Q: The target is a Dabb family protein from Bacillota: MMVKHLVSWKFKPELSEEQKAAVAAEFNERLQAVKAVAEGVVDVKVIAPPLPTSSADIVLDSTFVSAEALAAYQVHPGHVEAVGVCVKPYLTDRTCCDYECE

The starting binder is a nanobody, numbered sequentially along its chain: QVQLQESGGGLVQAGGSLRLSCAASGRTSGTYAMGWYRQAPGKERELVATIYYLGLTEYADSVRGRFTIARDNAKNTVYLQMNSLNPEDTAVYYCNADIFDRRRGEFEDYWGQGTQVTVSS

Predicted starting complex, target first:
Amino acid sequence: MMVKHLVSWKFKPELSEEQKAAVAAEFNERLQAVKAVAEGVVDVKVIAPPLPTSSADIVLDSTFVSAEALAAYQVHPGHVEAVGVCVKPYLTDRTCCDYECE
Amino acid sequence: QVQLQESGGGLVQAGGSLRLSCAASGRTSGTYAMGWYRQAPGKERELVATIYYLGLTEYADSVRGRFTIARDNAKNTVYLQMNSLNPEDTAVYYCNADIFDRRRGEFEDYWGQGTQVTVSS
């Protein structure tokens, strides 16, 4: 069974549209670099913006071969750095859903 | 291996302005936030202003609208423009940088030695 790690946020209200785009691009770039070296990462997508029907501003849609791979990915130094650089200063209202999939 | 050098402090009359600067040197790749804290006699050190890697700024309520933080990425230097100074702004001002340590996998804070700002009435 594979694992989906689906996370969503809102941008802090003081961000400009240019800053929102820069945050999303930087976050995606850093997470793709982690995917390139971490084992068991099937896919990582940063979606900004999602469709207009969404309540969130930015979504991380990621897939792992196992829960163990997800756990290892989350503590990977590249992931820790990406969160500190891109998430903590700019994003709020985190919601996370992890589930098994085919 | 990271050093922060503050400058620009001094004595100024109330209503005046000062501009502080802080230059970072050493292994500064991975610097993701820089900022200023201050400590007045008998008080705890408090945040004044922070600027993050992608340009977001934060200010203490007591300085909002009077102080402006800016960064020169080419010089790895952060500035604090302090306008409309009053005696309550008198303090030692410390530069702070938050830098990712790849060996430990953690962010660590670095501090300058401080620069005195004195506002006379």
């Amino acid at each position: 069974m594979m694992v989906k790690h689906l996370v969503s946020w809102k941008f802090k209200p003081e961000l400009s549209e240019e800053q929102k785009a820069a945050v999303a691009a930087e976050f995606n770039e850093r997470l793709q670099a982690v995917k390139a070296v971490a084992e068991g990462v099937v896919d990582v997508k940063v979606i900004a913006p999602p469709l207009p029907t969404s309540s969130a501003d930015i979504v991380l849609d990621s897939t792992f071969v196992s829960a163990e791979a997800l756990a290892a990915y989350q503590v990977h130094p590249g992931h820790v750095e990406a969160v500190g650089v891109c998430v903590k200063p700019y994003l709020t209202d985190r919601t996370c859903c992890d589930y098994e999939c085919e | 291996q990271v050093q922060l050098q503050e400058s620009g402090g001094g004595l100024v009359q109330a209503g005046g302005s000062l501009r502080l600067s802080c230059a970072a040197s050493g292994r500064t790749s991975g610097t993701y936030a820089m900022g200023w804290y201050r400590q007045a006699p008998g008080k705890e050190r408090e945040l004044v202003a922070t600027i993050y890697y992608l340009g977001l700024t934060e200010y203490a309520d007591s300085v909002r609208g009077r102080f402006t933080i800016a960064r020169d990425n080419a010089k790895n230097t952060v500035y604090l423009q302090m306008n409309s100074l009053n005696p309550e702004d008198t303090a030692v001002y410390y530069c702070n940088a938050d830098i990712f340590d790849r060996r430990r996998g953690e962010f660590e804070d670095y501090w300058g030695q401080g620069t005195q700002v004195t506002v006379s009435s």

Every structure and effect here is predicted, and none is measured.

In the first step, does swapping binder Tyr32 to His and Phe100 to Tyr reduce affinity?

A: Yes, predicted affinity falls. Tyr32 hydrogen-bonds to target Glu81 and rests against Val85, while binder Phe100 covers the target's helical Pro77, Val80 and Glu81. The variant cannot be placed reliably, so neither swap can be singled out. The starting design remains the incumbent, the best so far.

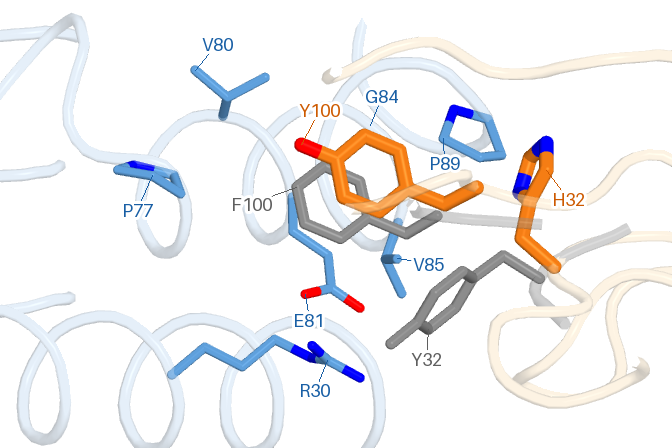
Binder Tyr32 to His and Phe100 to Tyr, old side chains gray and new orange, with target Pro77, Val80, Glu81 and Val85 in blue. In every panel, a dashed line is a polar contact in that particular model; only those that persist from model to model count as bonds in the text.

Q: Are Tyr32 to Gly, Tyr53 to Met and Phe100 to Asp together a help, a hindrance or neither?

A: A large predicted hindrance, with no dependable binding geometry. All three original rings touch the target between Pro77 and Val85. Glycine removes a side chain altogether, and aspartate may be repelled by target Glu81.

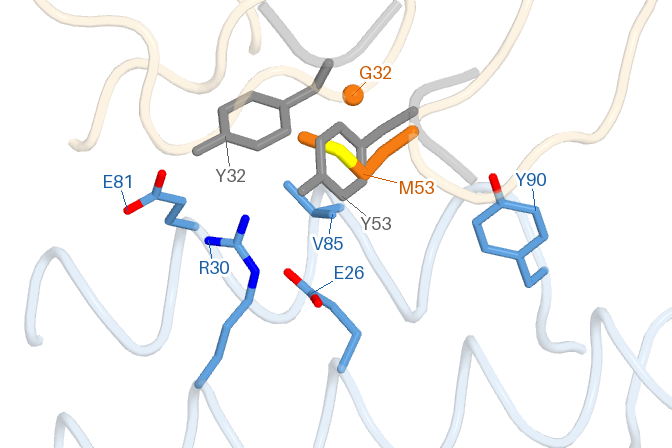
Binder Tyr53 to Met and Tyr32 to Gly near target Glu26, Glu81, Val85 and Tyr90.

Q: Does the Thr31 to Asp variant retain, exceed or fall short of the incumbent's binding?

A: It is predicted to roughly retain it. Neither residue at this CDR1 position keeps steady contact with the target, which may be why. The swap is not kept.

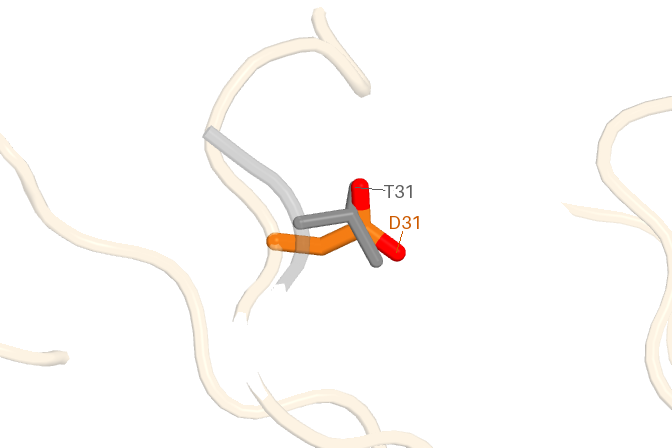
Binder Thr31 to Asp, with no target residue close enough to draw.

Q: Tyr53 to Met with Leu54 to Phe: tighter, looser or the same?

A: Tighter in the prediction, and both CDR2 swaps enter the incumbent. Leu54 lies against target Val23, Glu26 and Tyr90, with a backbone hydrogen bond to Tyr90. Phe54 keeps all that, reaches target Ala22 and adds a backbone bond to Gln19. Tyr53 rests on target Val85, whereas Met53 only grazes Glu26, Val85 and Tyr90. The ring at 54 plausibly fills its site better, though the swaps are not separated.

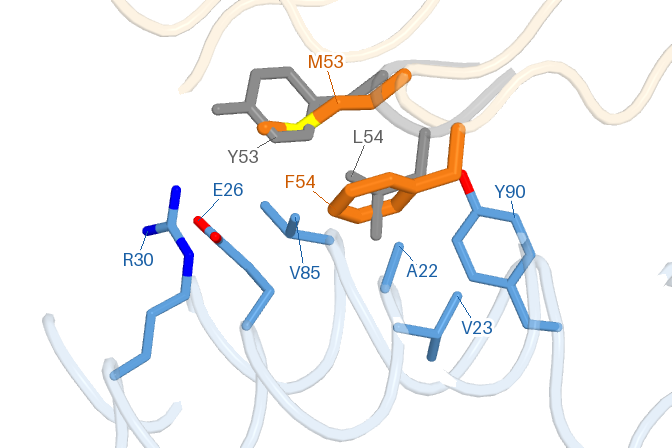
Binder Leu54 to Phe and Tyr53 to Met among target Ala22, Val23, Glu26, Val85 and Tyr90.

Q: Do Met53 to Leu, Leu56 to Tyr and Phe100 to Val reduce affinity?

A: Yes, predicted affinity drops sharply, and no trustworthy complex emerges. Met53 touches the target only lightly, but Leu56 sits against target Glu14, Leu15 and Tyr90, where tyrosine may be too bulky. Valine probably covers less helix than Phe100 does.

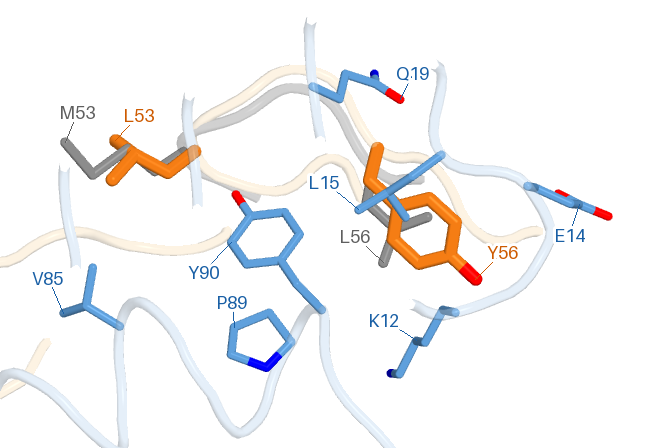
Binder Leu56 to Tyr and Met53 to Leu near target Glu14, Leu15, Val85 and Tyr90.

Q: What is the verdict on Leu56 to His with Glu58 to Asp: help, hindrance or neither?

A: A severe hindrance to predicted binding, leaving the new contacts uncertain. Histidine is more polar than the leucine that meets target Leu15 and Tyr90. Binder Glu58 forms a salt bridge with target Lys12, and aspartate, one carbon shorter, may not reach.

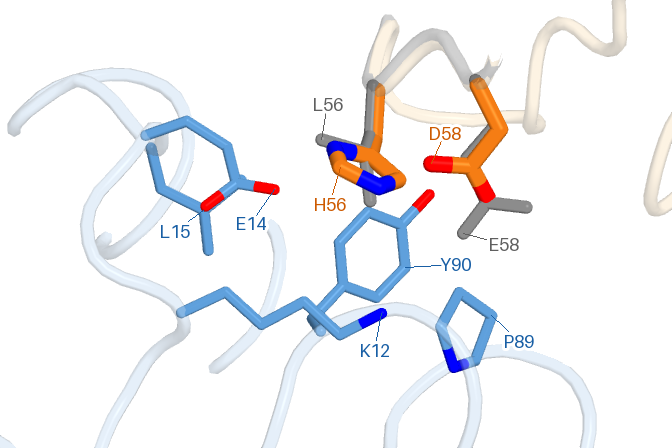
Binder Leu56 to His and Glu58 to Asp, overlaid on the earlier pose, near target Lys12, Leu15 and Tyr90.

Q: Does Ser29 to Leu match, exceed or fall short of the incumbent?

A: It exceeds it in predicted binding and is carried forward. Neither residue at this CDR1 position steadily touches the target. Elsewhere, binder Met53 settles against target Glu26 and Val85 and gains a backbone hydrogen bond to Tyr90, while binder Tyr32 loses a hydrogen bond to target Arg30 and its packing against Glu81. The loops may shift, but direct contacts do not explain the gain.

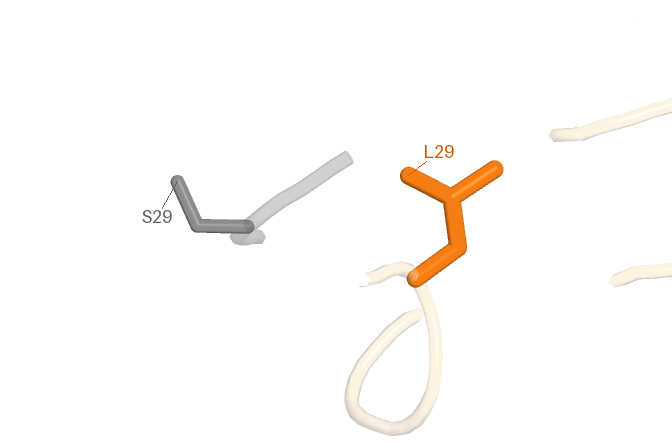
Binder Ser29 to Leu, the old binder overlaid on the new pose, with no target residue near enough to draw.

Q: Is binding tighter, looser or the same with Thr31 to Ser, Tyr52 to Asn and Phe100 to Leu?

A: Far looser, as modelled, with no reliable placement. Thr31 only brushes target Arg30 and Val85, so the likelier costs are the rings: Tyr52 against target Pro89, and Phe100 against the target helix.

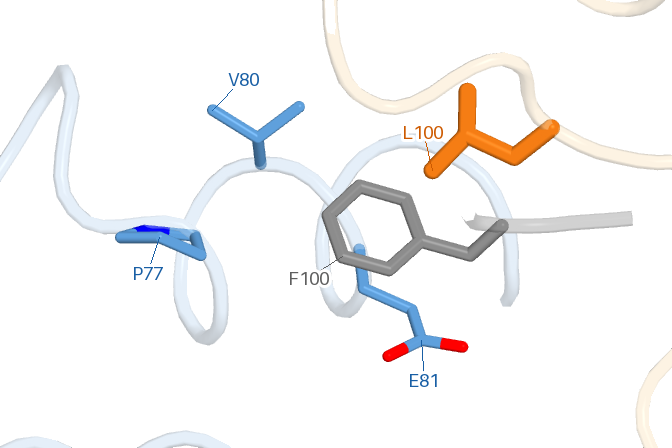
Binder Phe100 to Leu beside target Pro77, Val80 and Glu81.

Q: Does Phe54 to Leu with Phe100 to Tyr lower affinity?

A: Yes, greatly, in the prediction, and the binder's position becomes uncertain. Leucine presumably gives up the reach to target Ala22. Tyrosine adds only a hydroxyl, but that polar group may sit poorly by target Pro77 and Val80.

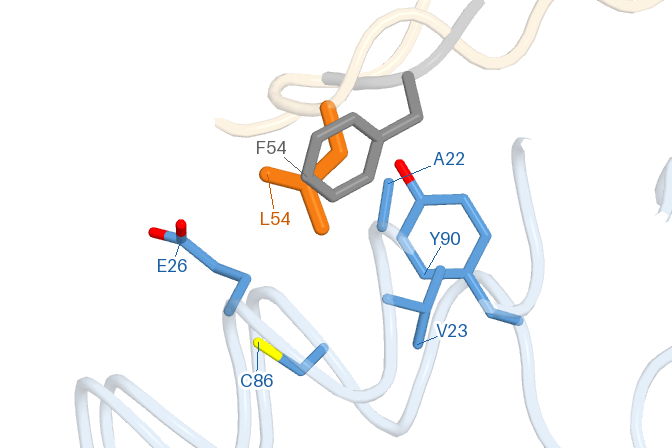
Binder Phe54 to Leu among target Ala22, Val23, Glu26 and Tyr90.

Q: Do Thr31 to Asp, Gly55 to Asn and Arg102 to Ala help, hinder or do neither?

A: They help predicted binding, and all three join the incumbent. Asp31 turns a glancing contact with target Arg30 into a salt bridge, despite the like charge of target Glu26 nearby. Asn55 skims target Gln19 as glycine does. In CDR3, Ala102 grazes target Pro77, where arginine has no steady contact. Binder Met53 loses its backbone bond to target Tyr90. The salt bridge is a plausible contributor, but Asp31 alone is neutral in the starting design, so it may depend on other swaps.

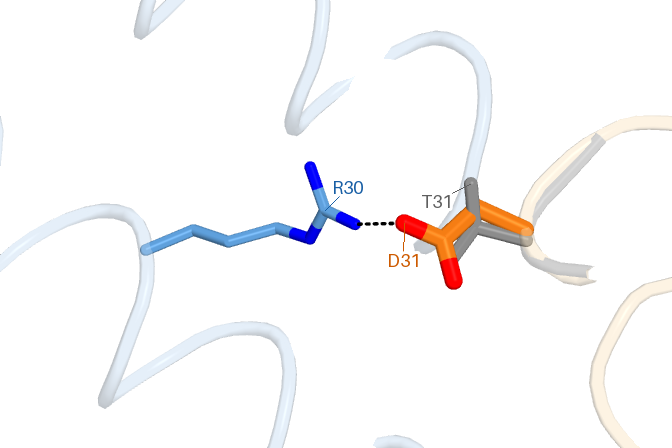
Binder Thr31 to Asp beside target Arg30.

Q: With Asp31 to Glu, Tyr52 to Arg and Glu58 to Asp, does the variant retain, exceed or fall short of the incumbent's binding?

A: It is predicted to fall far short, with no credible arrangement on the target. Both acids keep their charge but change length, possibly straining the bridges to target Arg30 and Lys12. Arginine also replaces the ring lying on target Pro89.

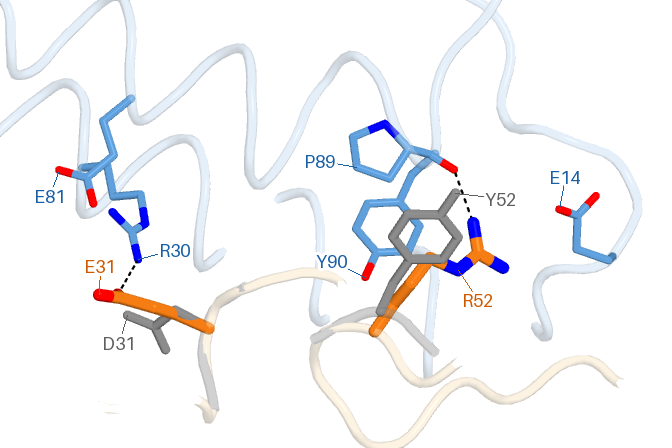
Binder Tyr52 to Arg and Asp31 to Glu near target Arg30, Pro89 and Tyr90.

Q: Asp31 to Thr, Met53 to Tyr and Ala102 to Arg: tighter, looser or the same?

A: Much looser, by prediction. Thr31 gives up the bridge to target Arg30, and binder Tyr32 and Phe107 both lose their packing on target Val85. Tyr53 keeps methionine's contacts and adds a backbone bond to target Tyr90, and Arg102 bridges to target Glu81, but these gains apparently cannot compensate.

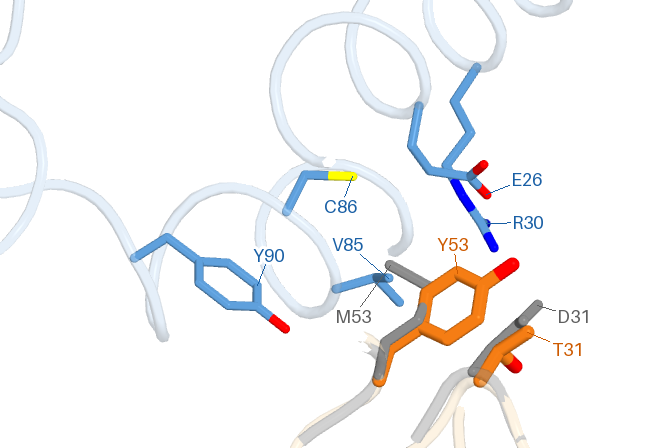
Binder Met53 to Tyr and Asp31 to Thr near target Glu26, Arg30, Val85 and Tyr90.

Q: Does Phe54 to Val with Gly105 to Trp reduce affinity?

A: Yes, computed affinity falls steeply. Val54 keeps both backbone bonds and meets target Gln19, Val23 and Tyr90, but loses Ala22 and Glu26. Trp105 leans on target Pro77, whereas glycine just brushes Val80. Binder Tyr52 and Met53 also gain contacts with target Tyr90. The smaller residue at 54 may underfill its site, though tryptophan could carry its own cost.

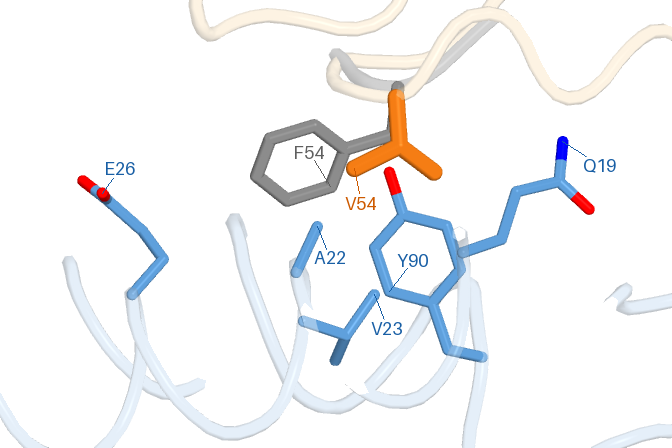
Binder Phe54 to Val among target Gln19, Ala22, Val23, Glu26 and Tyr90.

Q: Is Glu58 to Asp with Phe100 to Pro a help, a hindrance or neither?

A: A major predicted hindrance, and the bound geometry is unresolved. The shorter acid may miss target Lys12, while proline removes the ring from target Pro77, Val80 and Glu81 and could distort CDR3.

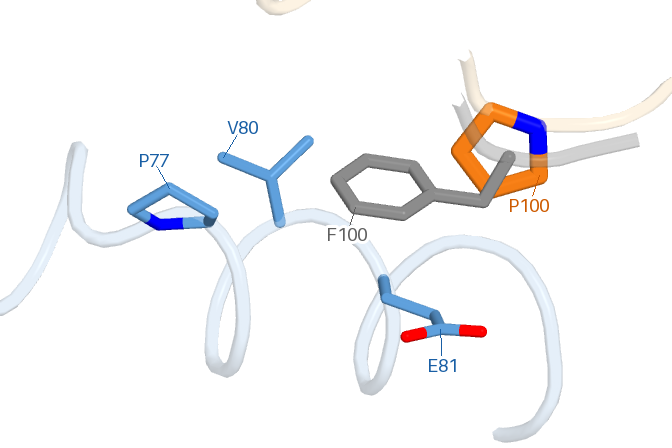
Binder Phe100 to Pro, overlaid on the earlier pose, beside target Pro77, Val80 and Glu81.

Q: Does Met53 to Phe equal, exceed or fall short of the incumbent?

A: It falls short in predicted binding. Both side chains lie against target Glu26 and Val85, so the contacts do not explain it. Flexible methionine may fit more comfortably than a rigid ring.

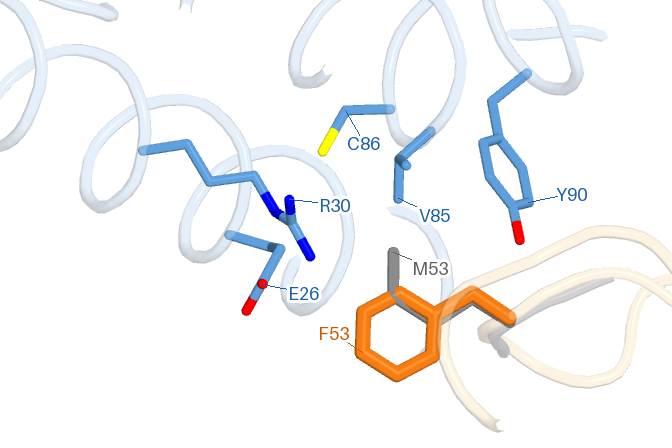
Binder Met53 to Phe near target Glu26, Val85 and Tyr90.

Q: What about Tyr52 to Leu with Glu58 to Leu: tighter, looser or the same?

A: Far looser, as computed. Leu52 only skims target Pro89 and Tyr90, where tyrosine rests on the proline. Uncharged Leu58 loses the bridge to target Lys12 and finds no steady partner. Binder Phe54 loses its backbone bond to target Tyr90 while binder Met53 gains one. Both leucines probably loosen the hold on the target's loops.

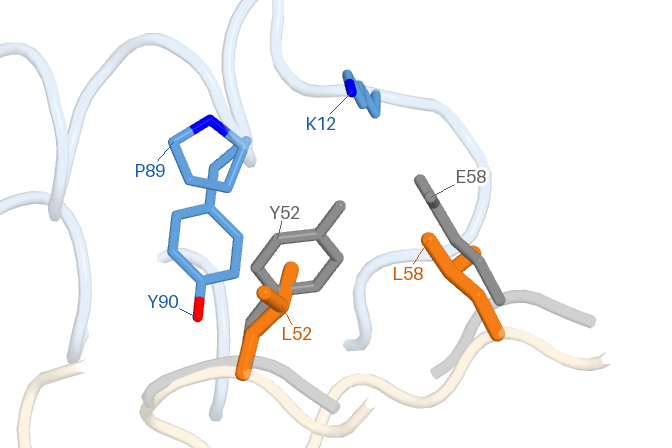
Binder Tyr52 to Leu and Glu58 to Leu near target Lys12, Pro89 and Tyr90.

Q: Does Met53 to Leu reduce affinity?

A: Yes, it is predicted to. Leu53 keeps contact with target Glu26 and gains a backbone bond to Tyr90, but loses Val85. The shorter, branched chain may be unable to span both helical residues.

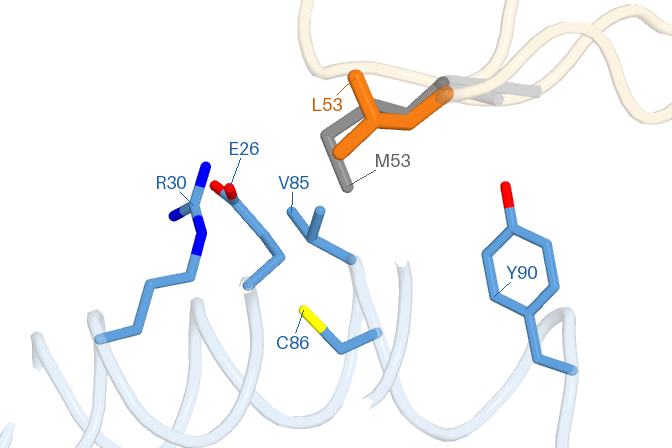
Binder Met53 to Leu near target Glu26, Val85 and Tyr90.

Q: Which design is best overall?

A: The incumbent carrying Ser29 to Leu, Thr31 to Asp, Tyr53 to Met, Leu54 to Phe, Gly55 to Asn and Arg102 to Ala. Its predicted binding is far better than the start's, and its interface is modelled with confidence.

Its sequence is: QVQLQESGGGLVQAGGSLRLSCAASGRTLGDYAMGWYRQAPGKERELVATIYMFNLTEYADSVRGRFTIARDNAKNTVYLQMNSLNPEDTAVYYCNADIFDARRGEFEDYWGQGTQVTVSS

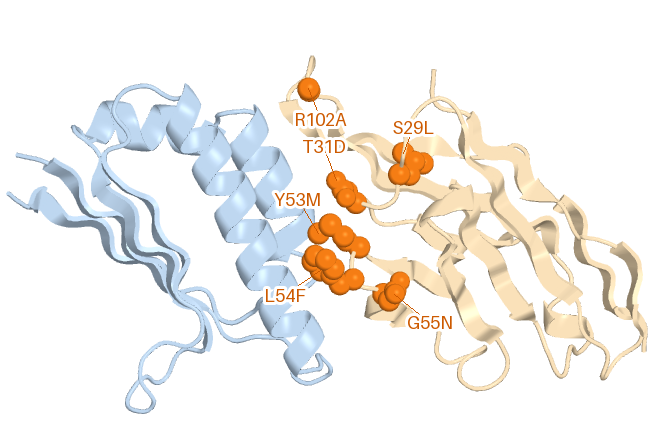
The whole final complex, target pale blue and binder pale orange, with side chains that differ from the start as orange spheres.

Q: What does this target want from a binder?

A: The predictions favor a hydrophobic center flanked by acids. In CDR2, they favor Phe54 against target Ala22, Val23, Glu26 and Tyr90, and flexible Met53 across target Glu26 and Val85. Binder Tyr52 covers target Pro89, and binder Leu56 meets target Leu15 and Tyr90. The binder's aromatic Tyr32, Phe100 and Phe107 line the target helix from Pro77 to Val85, with Tyr32 hydrogen-bonding to target Glu81. Binder Asp31 and Glu58 pair with target Arg30 and Lys12 respectively, and binder Leu29 seems to help indirectly.

They disfavor phenylalanine or leucine at binder position 53. They also weigh against shrinking Phe54 or replacing Tyr32, Tyr52, Leu56, Glu58 or Phe100, though that evidence comes from combined swaps. An extra hydrogen bond or salt bridge is not expected to pay for itself when established packing is lost.